# Designing a minibinder against a Flavobacteriales thioesterase

The target was a thioesterase from Flavobacteriales.

Target sequence: MIEFSTVPFRVRYSETDQMGFVHHSNYLKYFEMARIEWLNSIGYSYKKLEEEGIVMPVLTADLKFKKPCFFDDLLTVYLYINEIPQTRIFFKYMITNQLKNKVAYGNTSLAFLDTRKRIPIRCPKNFIDSIQSLL

Starting binder sequence: MAKILRATKNGNVLKVKVAISDPIGVSDGSLAEALAAVEEKFKDELKDFDLTLSIKMDEDGNILIILTKN

Backbone model:
């Protein structure tokens, strides 16, 4: 199992609604932040994938919101991968705040897509080689 | 660019179908735009914070968003 966490970050004012709550849509961006940081940490960034003609569109997302988040909360996103990708990669997420409360959970499934043909492909071997020792 | 096509509400479950401009290239940005449109239209339903949300692409290339209050 791969376990990763983001550098803690502050909720920005623009991410909150008039009631002071973080808009639910921003949690998807927090999950994306965790994927970006993790991919960078293993040397196989989204940018590297794009240069190889590959994109990773999100096919599904599930979110469970447990506690509200507010401007200037200090959040950490935990990211987990439990299986070697084949045609999809599955991520699990948990978000904590400055009080270590578990404020949200989520899952995403992503495909691997050839950018020129716009068709699904298998997870690239180079990507698998980069992560299989971590599982 | 996100357009709500249909919404149904049954008890504690709200199902919303949303059209997007590029269904094959769905990204976190596209999903976030779809959810933001739903949040704007259904503000009162989203005030409760013990809820779950499921997002997936349907067979027509639209985004199906399902919100369940727990």
């Amino acid at each position: 199992m791969i376990e990763f966490s983001t550098v803690p970050f502050r909720v920005r004012y623009s991410e909150t609604d008039q009631m002071g709550f973080v808009h639910h849509s921003n949690y998807l961006k927090y999950f994306e932040m965790a994927r970006i940081e993790w991919l960078n940490s293993i040397g196989y960034s989204y940018k590297k994938l794009e240069e190889e003609g590959i994109v990773m569109p999100v096919l599904t997302a599930d979110l469970k919101f447990k506690k509200p988040c507010f401007f200037d909360d200090l959040l950490t996103v935990y990211l987990y991968i439990n299986e070697i990708p084949q045609t999809r990669i599955f991520f699990k997420y948990m978000i904590t705040n400055q009080l270590k409360n578990k404020v949200a959970y989520g899952n995403t499934s992503l495909a691997f897509l050839d950018t020129r043909k716009r068709i699904p492909i298998r997870c690239p071997k180079n990507f698998i080689d980069s992560i299989q020792s971590l599982l | 660019m996100a357009k709500i096509l249909r919404a149904t509400k049954n008890g504690n479950v709200l199902k919303v179908k949303v059209a997007i401009s590029d269904p094959i290239g769905v990204s976190d940005g596209s999903l976030a735009e779809a959810l933001a449109a739903v949040e704007e239209k259904f503000k009162d339903e989203l005030k409760d914070f013990d809820l779950t949300l499921s997002i997936k692409m349907d067979e027509d290339g639209n985004i199906l968003i399902i919100l369940t209050k727990n």

All structures and binding outcomes described here came from computational prediction, not from measurement.

## Helix 1 and the approach to strand 3

Step 1 combined L35F, F49Y and D50Q. Binder L35 lay against target H24 and S25, F49 rested on target F65 through P68, and D50 formed a salt bridge with target K66. Scored against the target, the variant showed a predicted loss in affinity. F35 additionally reached target F65, but neither Y49 nor Q50 engaged target K66 firmly, and binder E39 lost a hydrogen bond to target S25. The missing polar contacts may have outweighed the added packing.

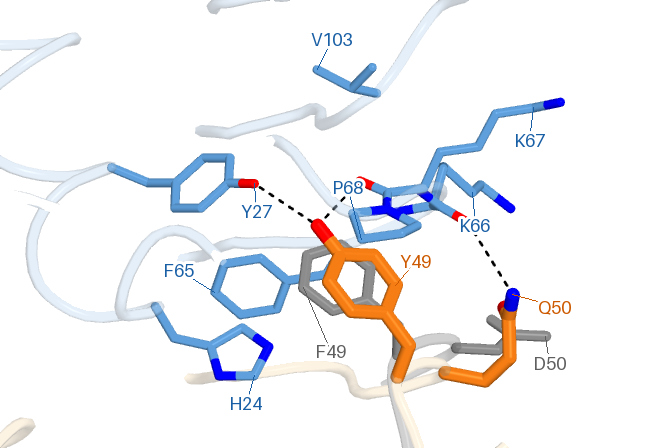
F49Y and D50Q near target F65, K66, K67 and P68, with old side chains in gray, new ones in orange and target residues in blue. The close-ups each come from a single predicted structure, whose polar contacts are dashed; some don't hold up in repeat predictions, and the text doesn't count them.

Step 2 made K56R in strand 3, where the lysine touched target T60. What K56R did, basically, was leave predicted binding as it was. The arginine added a salt bridge to target D62, while the one between binder D22 and target R118 disappeared, so the two may have cancelled. The starting design remained the incumbent, the best design so far.

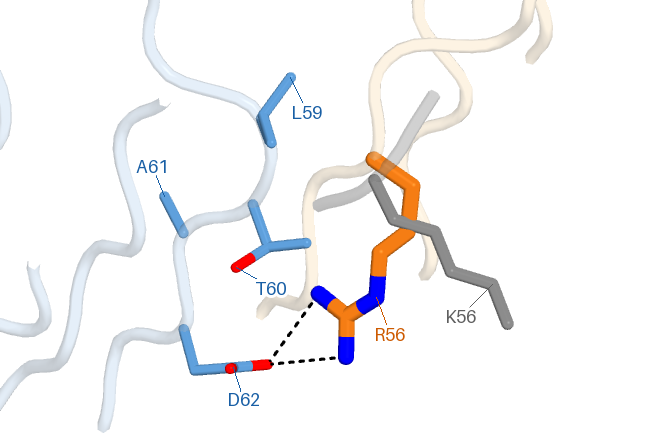
K56R beside target T60 and D62.

## The loop before helix 1

Step 3 paired G25M with E59D, at two binder loop positions without steady target contacts. After these mutations, the predicted affinity was higher, and the variant became the incumbent. M25 settled against target V55 and L113, while D59 still made no lasting contact. Covering that hydrophobic patch was the likelier explanation, although neither mutation was tested alone.

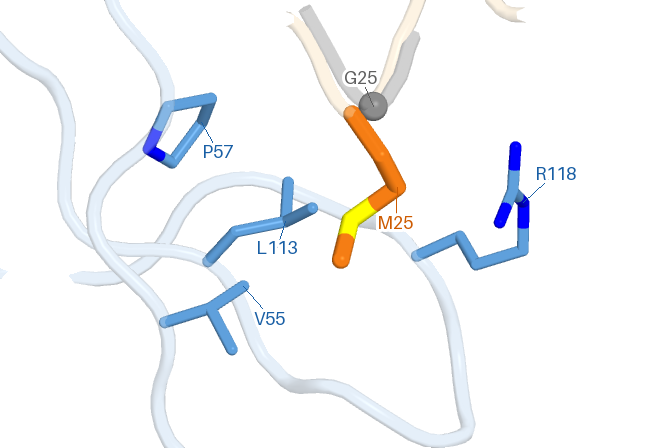
G25M with target V55, P57, L113 and R118.

Step 4 combined M25G, which removed the side chain on that patch, with L53A in strand 3. Binder L53 had packed against target L63 and F65 and shared a backbone hydrogen bond with L63. The pair was classified as affinity-neutral in the prediction and was not kept. G25 only grazed target P57, and A53 lost target F65 but held on to L63. New contacts from binder A32 to target L28 and from binder K56 to target T60 may have compensated. The result cautioned against treating M25 as essential.

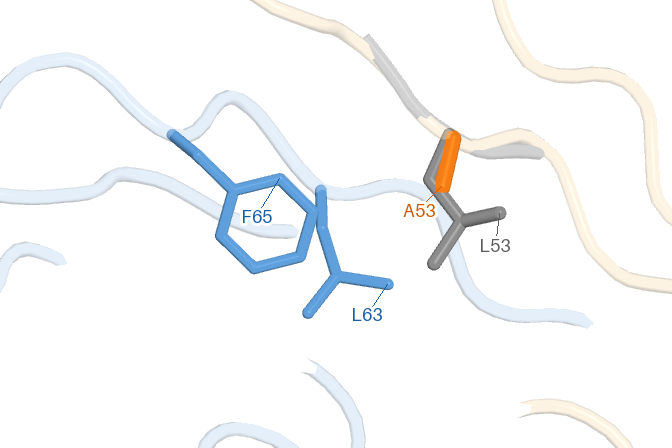
L53A next to target L63 and F65.

## Helix 1 against the target helix

Step 5 introduced E39K and I55V. Binder E39 touched target H23 and H24 and hydrogen-bonded to H24 and to the backbone of H24 and S25. Binder I55 met target A61 through both packing and a backbone hydrogen bond. The variant was predicted to be a much weaker binder than the incumbent. K39 still contacted target H24 but lost the bonds to the backbone, and V55 kept only its backbone bond. A carboxylate can accept hydrogen bonds from the exposed amides at the start of a helix, whereas lysine cannot. This plausibly contributed, along with the shorter side chain at 55.

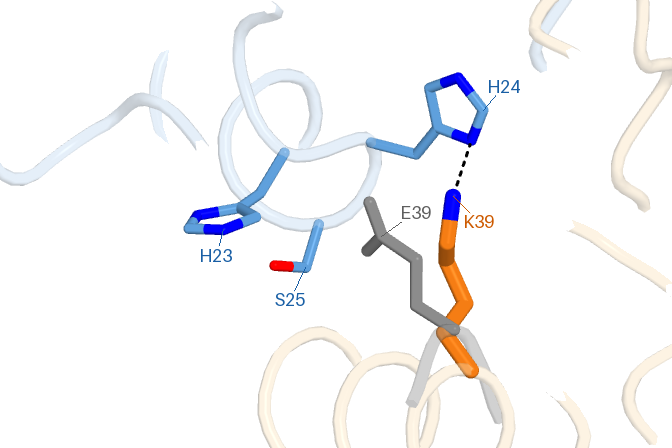
E39K facing target H23, H24 and S25.

Step 6 changed the binder by D28T alone. The aspartate formed a salt bridge with target R35 but also sat against the like-charged target E32. What followed for predicted binding was enhancement, and D28T was carried forward. The threonine hydrogen-bonded to both target E32 and R35 and packed against target L28, K29 and E32. A hydroxyl can donate and accept hydrogen bonds, so it probably suited the oppositely charged pair without the aspartate's repulsion.

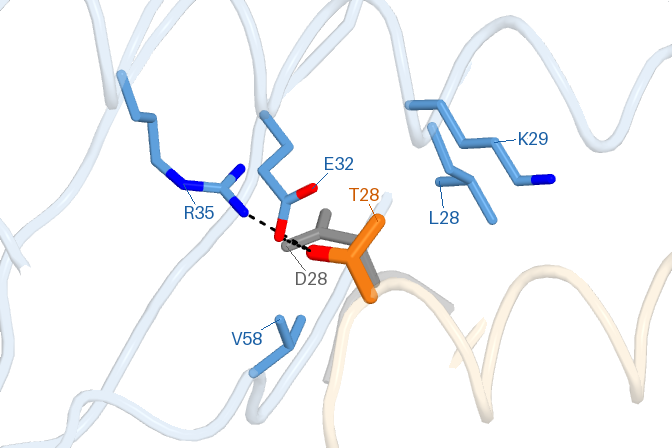
D28T among target L28, K29, E32 and R35.

Step 7 tested A32N with L51T. Binder A32 touched target K29, while L51 leaned on target H24 and made a backbone hydrogen bond with target F65. Against the target, this variant showed a large loss in computed affinity. N32 still touched K29, and T51 kept the backbone bond but no longer reached H24. Reduced nonpolar packing at 51 was a possible cause, but the asparagine could not be excluded.

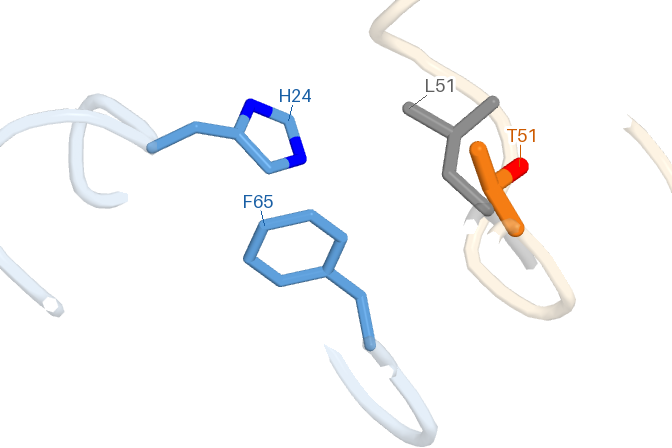
L51T beside target H24 and F65.

## Strand 3 and the neighboring helix

Step 8 made L51D, S54Y and I55N, all in strand 3. Binder L51 and I55 paired with the backbone of target F65 and A61, and S54 hydrogen-bonded to target D62. What the trio did was sharply reduce predicted binding. The model could not place the binder reliably, so no new contacts could be read. Exchanging two hydrophobic side chains for polar ones may have undermined the strand pairing or the binder's own fold.

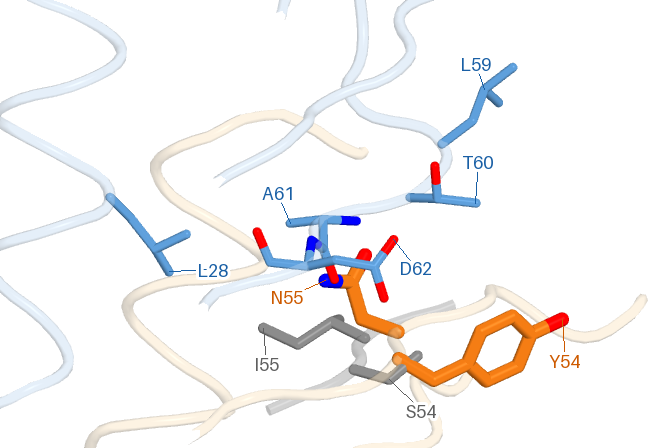
I55N and S54Y near target T60, A61 and D62, with the variant superimposed on the earlier design's pose.

Step 9 combined L35M and K56L. Binder L35 packed against target H24 and S25, and K56 only brushed target L59 and T60. After the two mutations, the predicted affinity was about the same, and the incumbent stayed. M35 kept the leucine's contacts and added target L28, while L56 remained peripheral. Position 35 apparently accepted another flexible hydrophobic side chain.

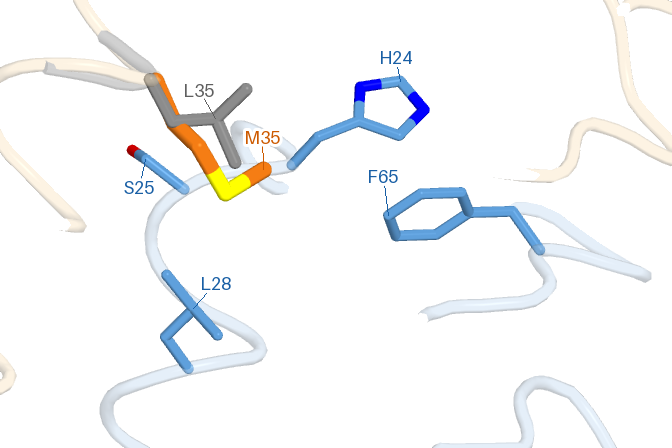
L35M with target H24, S25 and L28.

Step 10 brought together T28L, L51Y and S54I. These replaced the binder's hydrogen-bonding partners for target E32 and R35 (T28) and target D62 (S54), as well as the leucine on target H24. The prediction classified the mutant as strongly affinity-reducing. The new leucine at 28 had no stable contact, I54 scarcely reached target A61, and binder V26 lost its backbone bond to target V58. Y51 engaged target H24 and F65, and binder M57 gained a backbone bond to target L59. Losing the two hydroxyls probably helped shift the binder into a poorer fit.

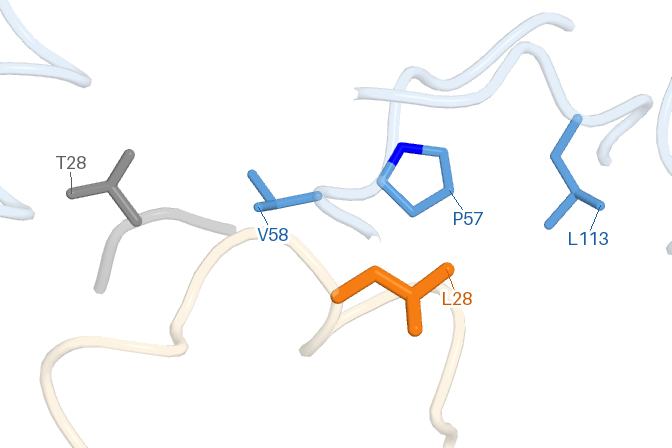
T28L with target P57, V58 and L113, with the old binder superimposed on the new pose.

## The loops and their flanking residues

Step 11 paired M25F with M57E. Binder M25 lay across target V55, L113 and R118, and M57 barely reached target L59. This variant was a weaker predicted binder than the incumbent. F25 touched the same residues and E57 stayed marginal, but binder I24 came away from target L113 and R118. The rigid ring may have displaced its neighbor, though the added charge at 57 could also have mattered.

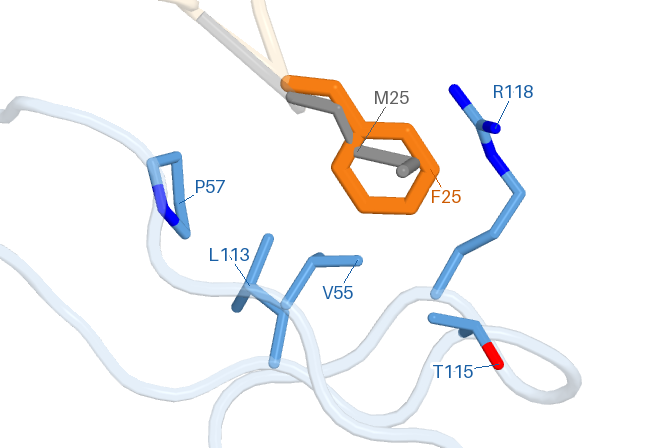
M25F against target V55, L113 and R118.

Step 12 changed the binder by V26A, at a loop residue whose backbone hydrogen-bonded to target V58. What followed for computed binding was no net effect, and the mutation was set aside. A26 kept the bond, although binder I24 and M25 lost target R118 and binder I55 lost its packing on target A61. The position seemed to work mainly through its backbone.

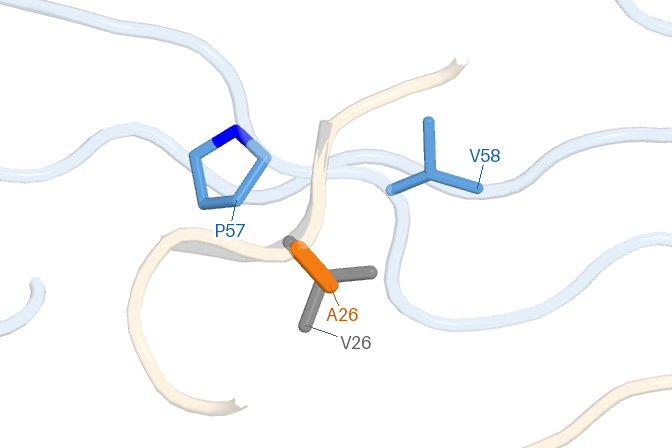
V26A beside target P57 and V58.

Step 13 made A32G, F49I and D50M. Binder A32 touched target K29, F49 rested on target P68, and D50 now only skimmed target F65 and K66. Scored against the target, the variant showed a large predicted drop in affinity. G32 lost K29, I49 touched target F21 and P68, and M50 stayed marginal. Binder E39 also lost target H23 and its bond to the backbone of target S25. Glycine may have loosened helix 1, but the three effects could not be separated.

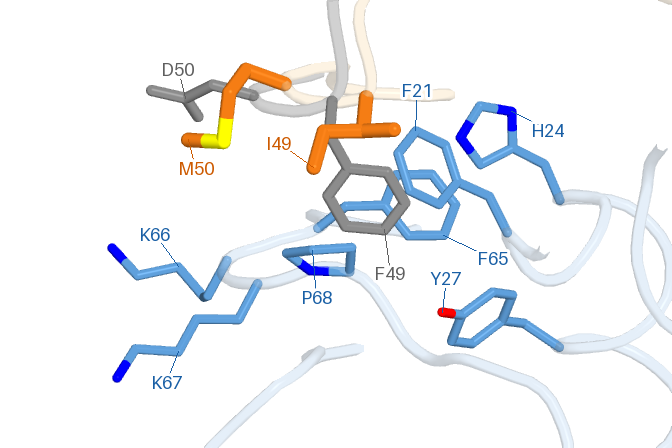
F49I and D50M near target F21, F65, K66 and P68.

Step 14 tested T28Y and S54M, replacing the binder residues that hydrogen-bonded to target E32, R35 and D62. What the pair did was greatly reduce modelled binding. Y28 packed against target E32 and V58 without the threonine's hydrogen bonds, and M54 hardly touched target D62. The backbone bond from binder V26 to target V58 was lost again. As in step 10, bulk seemed a poor substitute for small hydroxyl side chains, though it was unclear which position mattered more.

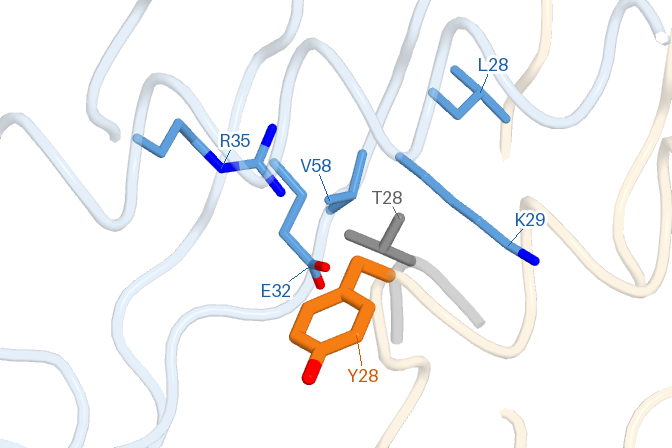
T28Y among target K29, E32, R35 and V58.

Step 15 combined D22N, V26I and F49L. Binder D22 formed a salt bridge with target R118, V26 bonded to the backbone of target V58, and F49 touched target P68. After these mutations, the predicted affinity was far lower. N22 made no steady contact, I26 kept its backbone bond, and L49 only grazed target F65. Binder I24 and M25 also lost packing on the target. A general loosening of this loop was a better explanation than the salt bridge alone, which had vanished in step 2 without a net penalty.

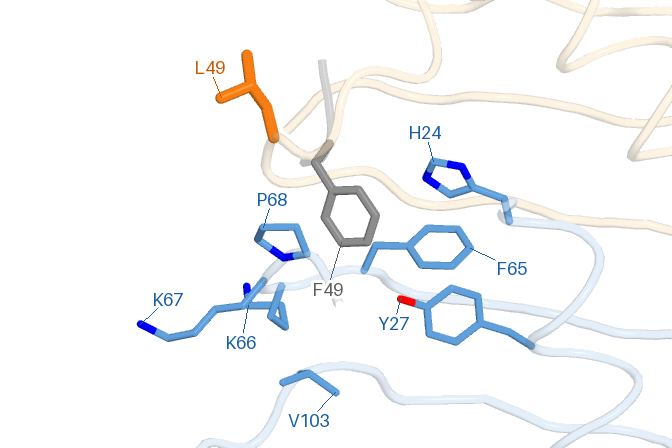
F49L near target F65, K67 and P68.

## Strand 3 along the target's strand edge

Step 16 introduced V26A, F49H and L53I. Binder V26 bonded to the backbone of target V58, F49 touched target P68, and L53 packed against target L63 and F65. The prediction classified the mutant as affinity-enhancing, and all three mutations entered the incumbent. I53 kept the leucine's contacts and added target H24, A26 kept its bond, and H49 had no persistent contact. Binder M57 gained a backbone bond to target L59, while binder E39 lost some of its contacts. V26A alone had been neutral, which pointed toward the other two mutations. Isoleucine favors strands and may have improved the pairing, but its effect was not isolated.

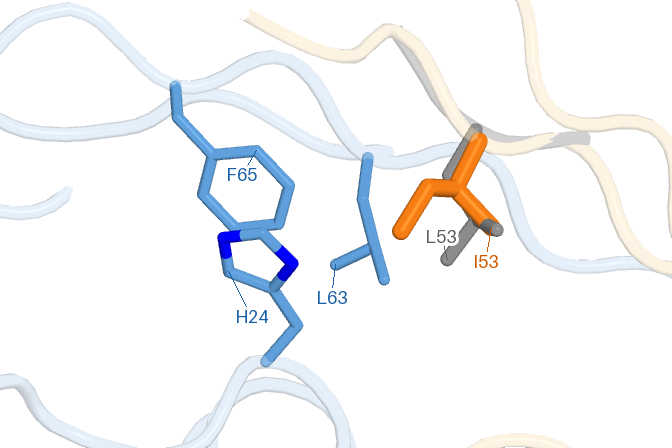
L53I with target H24, L63 and F65.

Step 17 made N10S, D44E and M57K. Binder N10 and D44 had no steady target contacts, while M57 held the backbone bond to target L59. In predicted binding, the variant was about level with the incumbent and was not adopted. S10 and E44 made no lasting contacts either, and K57 only brushed L59. The bond at this end of the strand apparently contributed little.

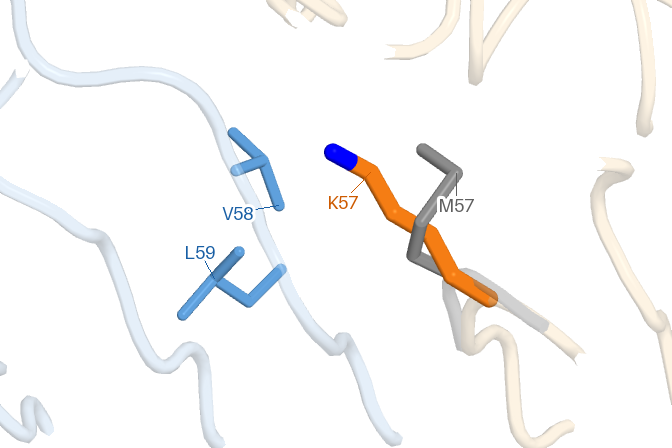
M57K next to target V58 and L59.

Step 18 changed the binder by K56R, at a lysine that lightly touched target L59 and T60. What followed for predicted binding was no appreciable change, so the lysine stayed. R56 was equally peripheral and did not form the salt bridge to target D62 seen in step 2. The side chain here seemed to matter little.

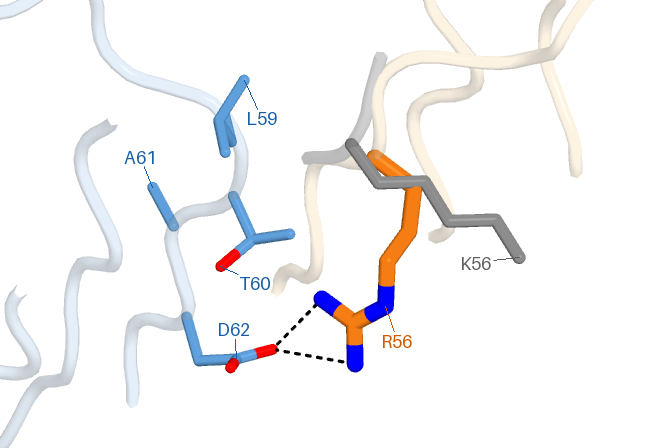
K56R near target L59, T60 and D62.

Step 19 tested M57K alone, at the residue paired with the backbone of target L59. Against the target, the variant showed essentially no change in computed affinity and was not kept. K57 retained the backbone bond this time, consistent with a contact that did not require methionine.

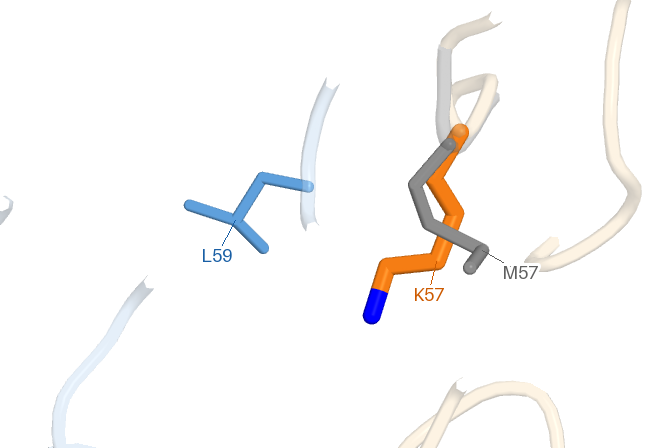
M57K beside target L59.

## The whole interface

The best design was the one from step 16, carrying G25M, V26A, D28T, F49H, L53I and E59D. It was predicted to bind far better than the starting design, with a confidently modelled interface.

Final binder sequence: MAKILRATKNGNVLKVKVAISDPIMASTGSLAEALAAVEEKFKDELKDHDLTISIKMDDDGNILIILTKN

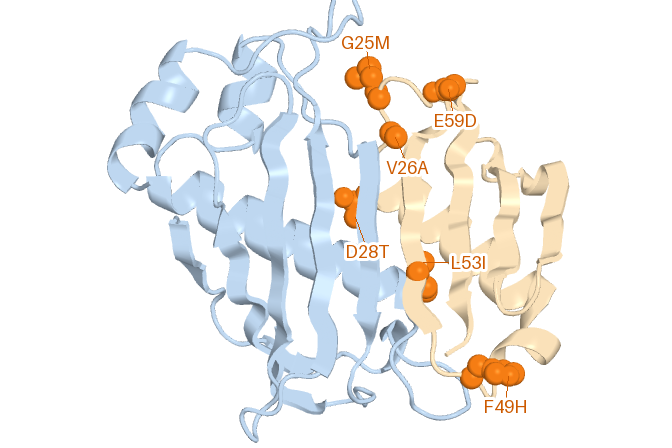
The whole final complex, with the target in pale blue, the binder in pale orange and side chains that differ from the start as orange spheres.

The predictions favored a binder that paired strand 3 with the target's strand edge and laid helix 1 against the target helix. On the strand, they favored hydrophobic side chains at binder 51, 53 and 55, with L51 and I53 meeting target H24, and a serine at 54 for target D62. On the helix, the clearest single gain came from threonine at binder 28, a small neutral partner for target E32 and R35. The best design also kept alanine at 32, leucine at 35 and glutamate at 39 against target H24 and S25.

In the loop, the predictions favored keeping binder D22 near target R118 and the backbone of binder 26 on target V58, with weaker evidence for methionine at 25 over target V55 and L113. Binder 56 and 57 tolerated several substitutions. The changes to avoid, all seen only in combinations, were bulky residues at 28 or 54, small polar or charged ones at 51, any tested replacement of A32, lysine at 39 and a shorter or polar side chain at 55.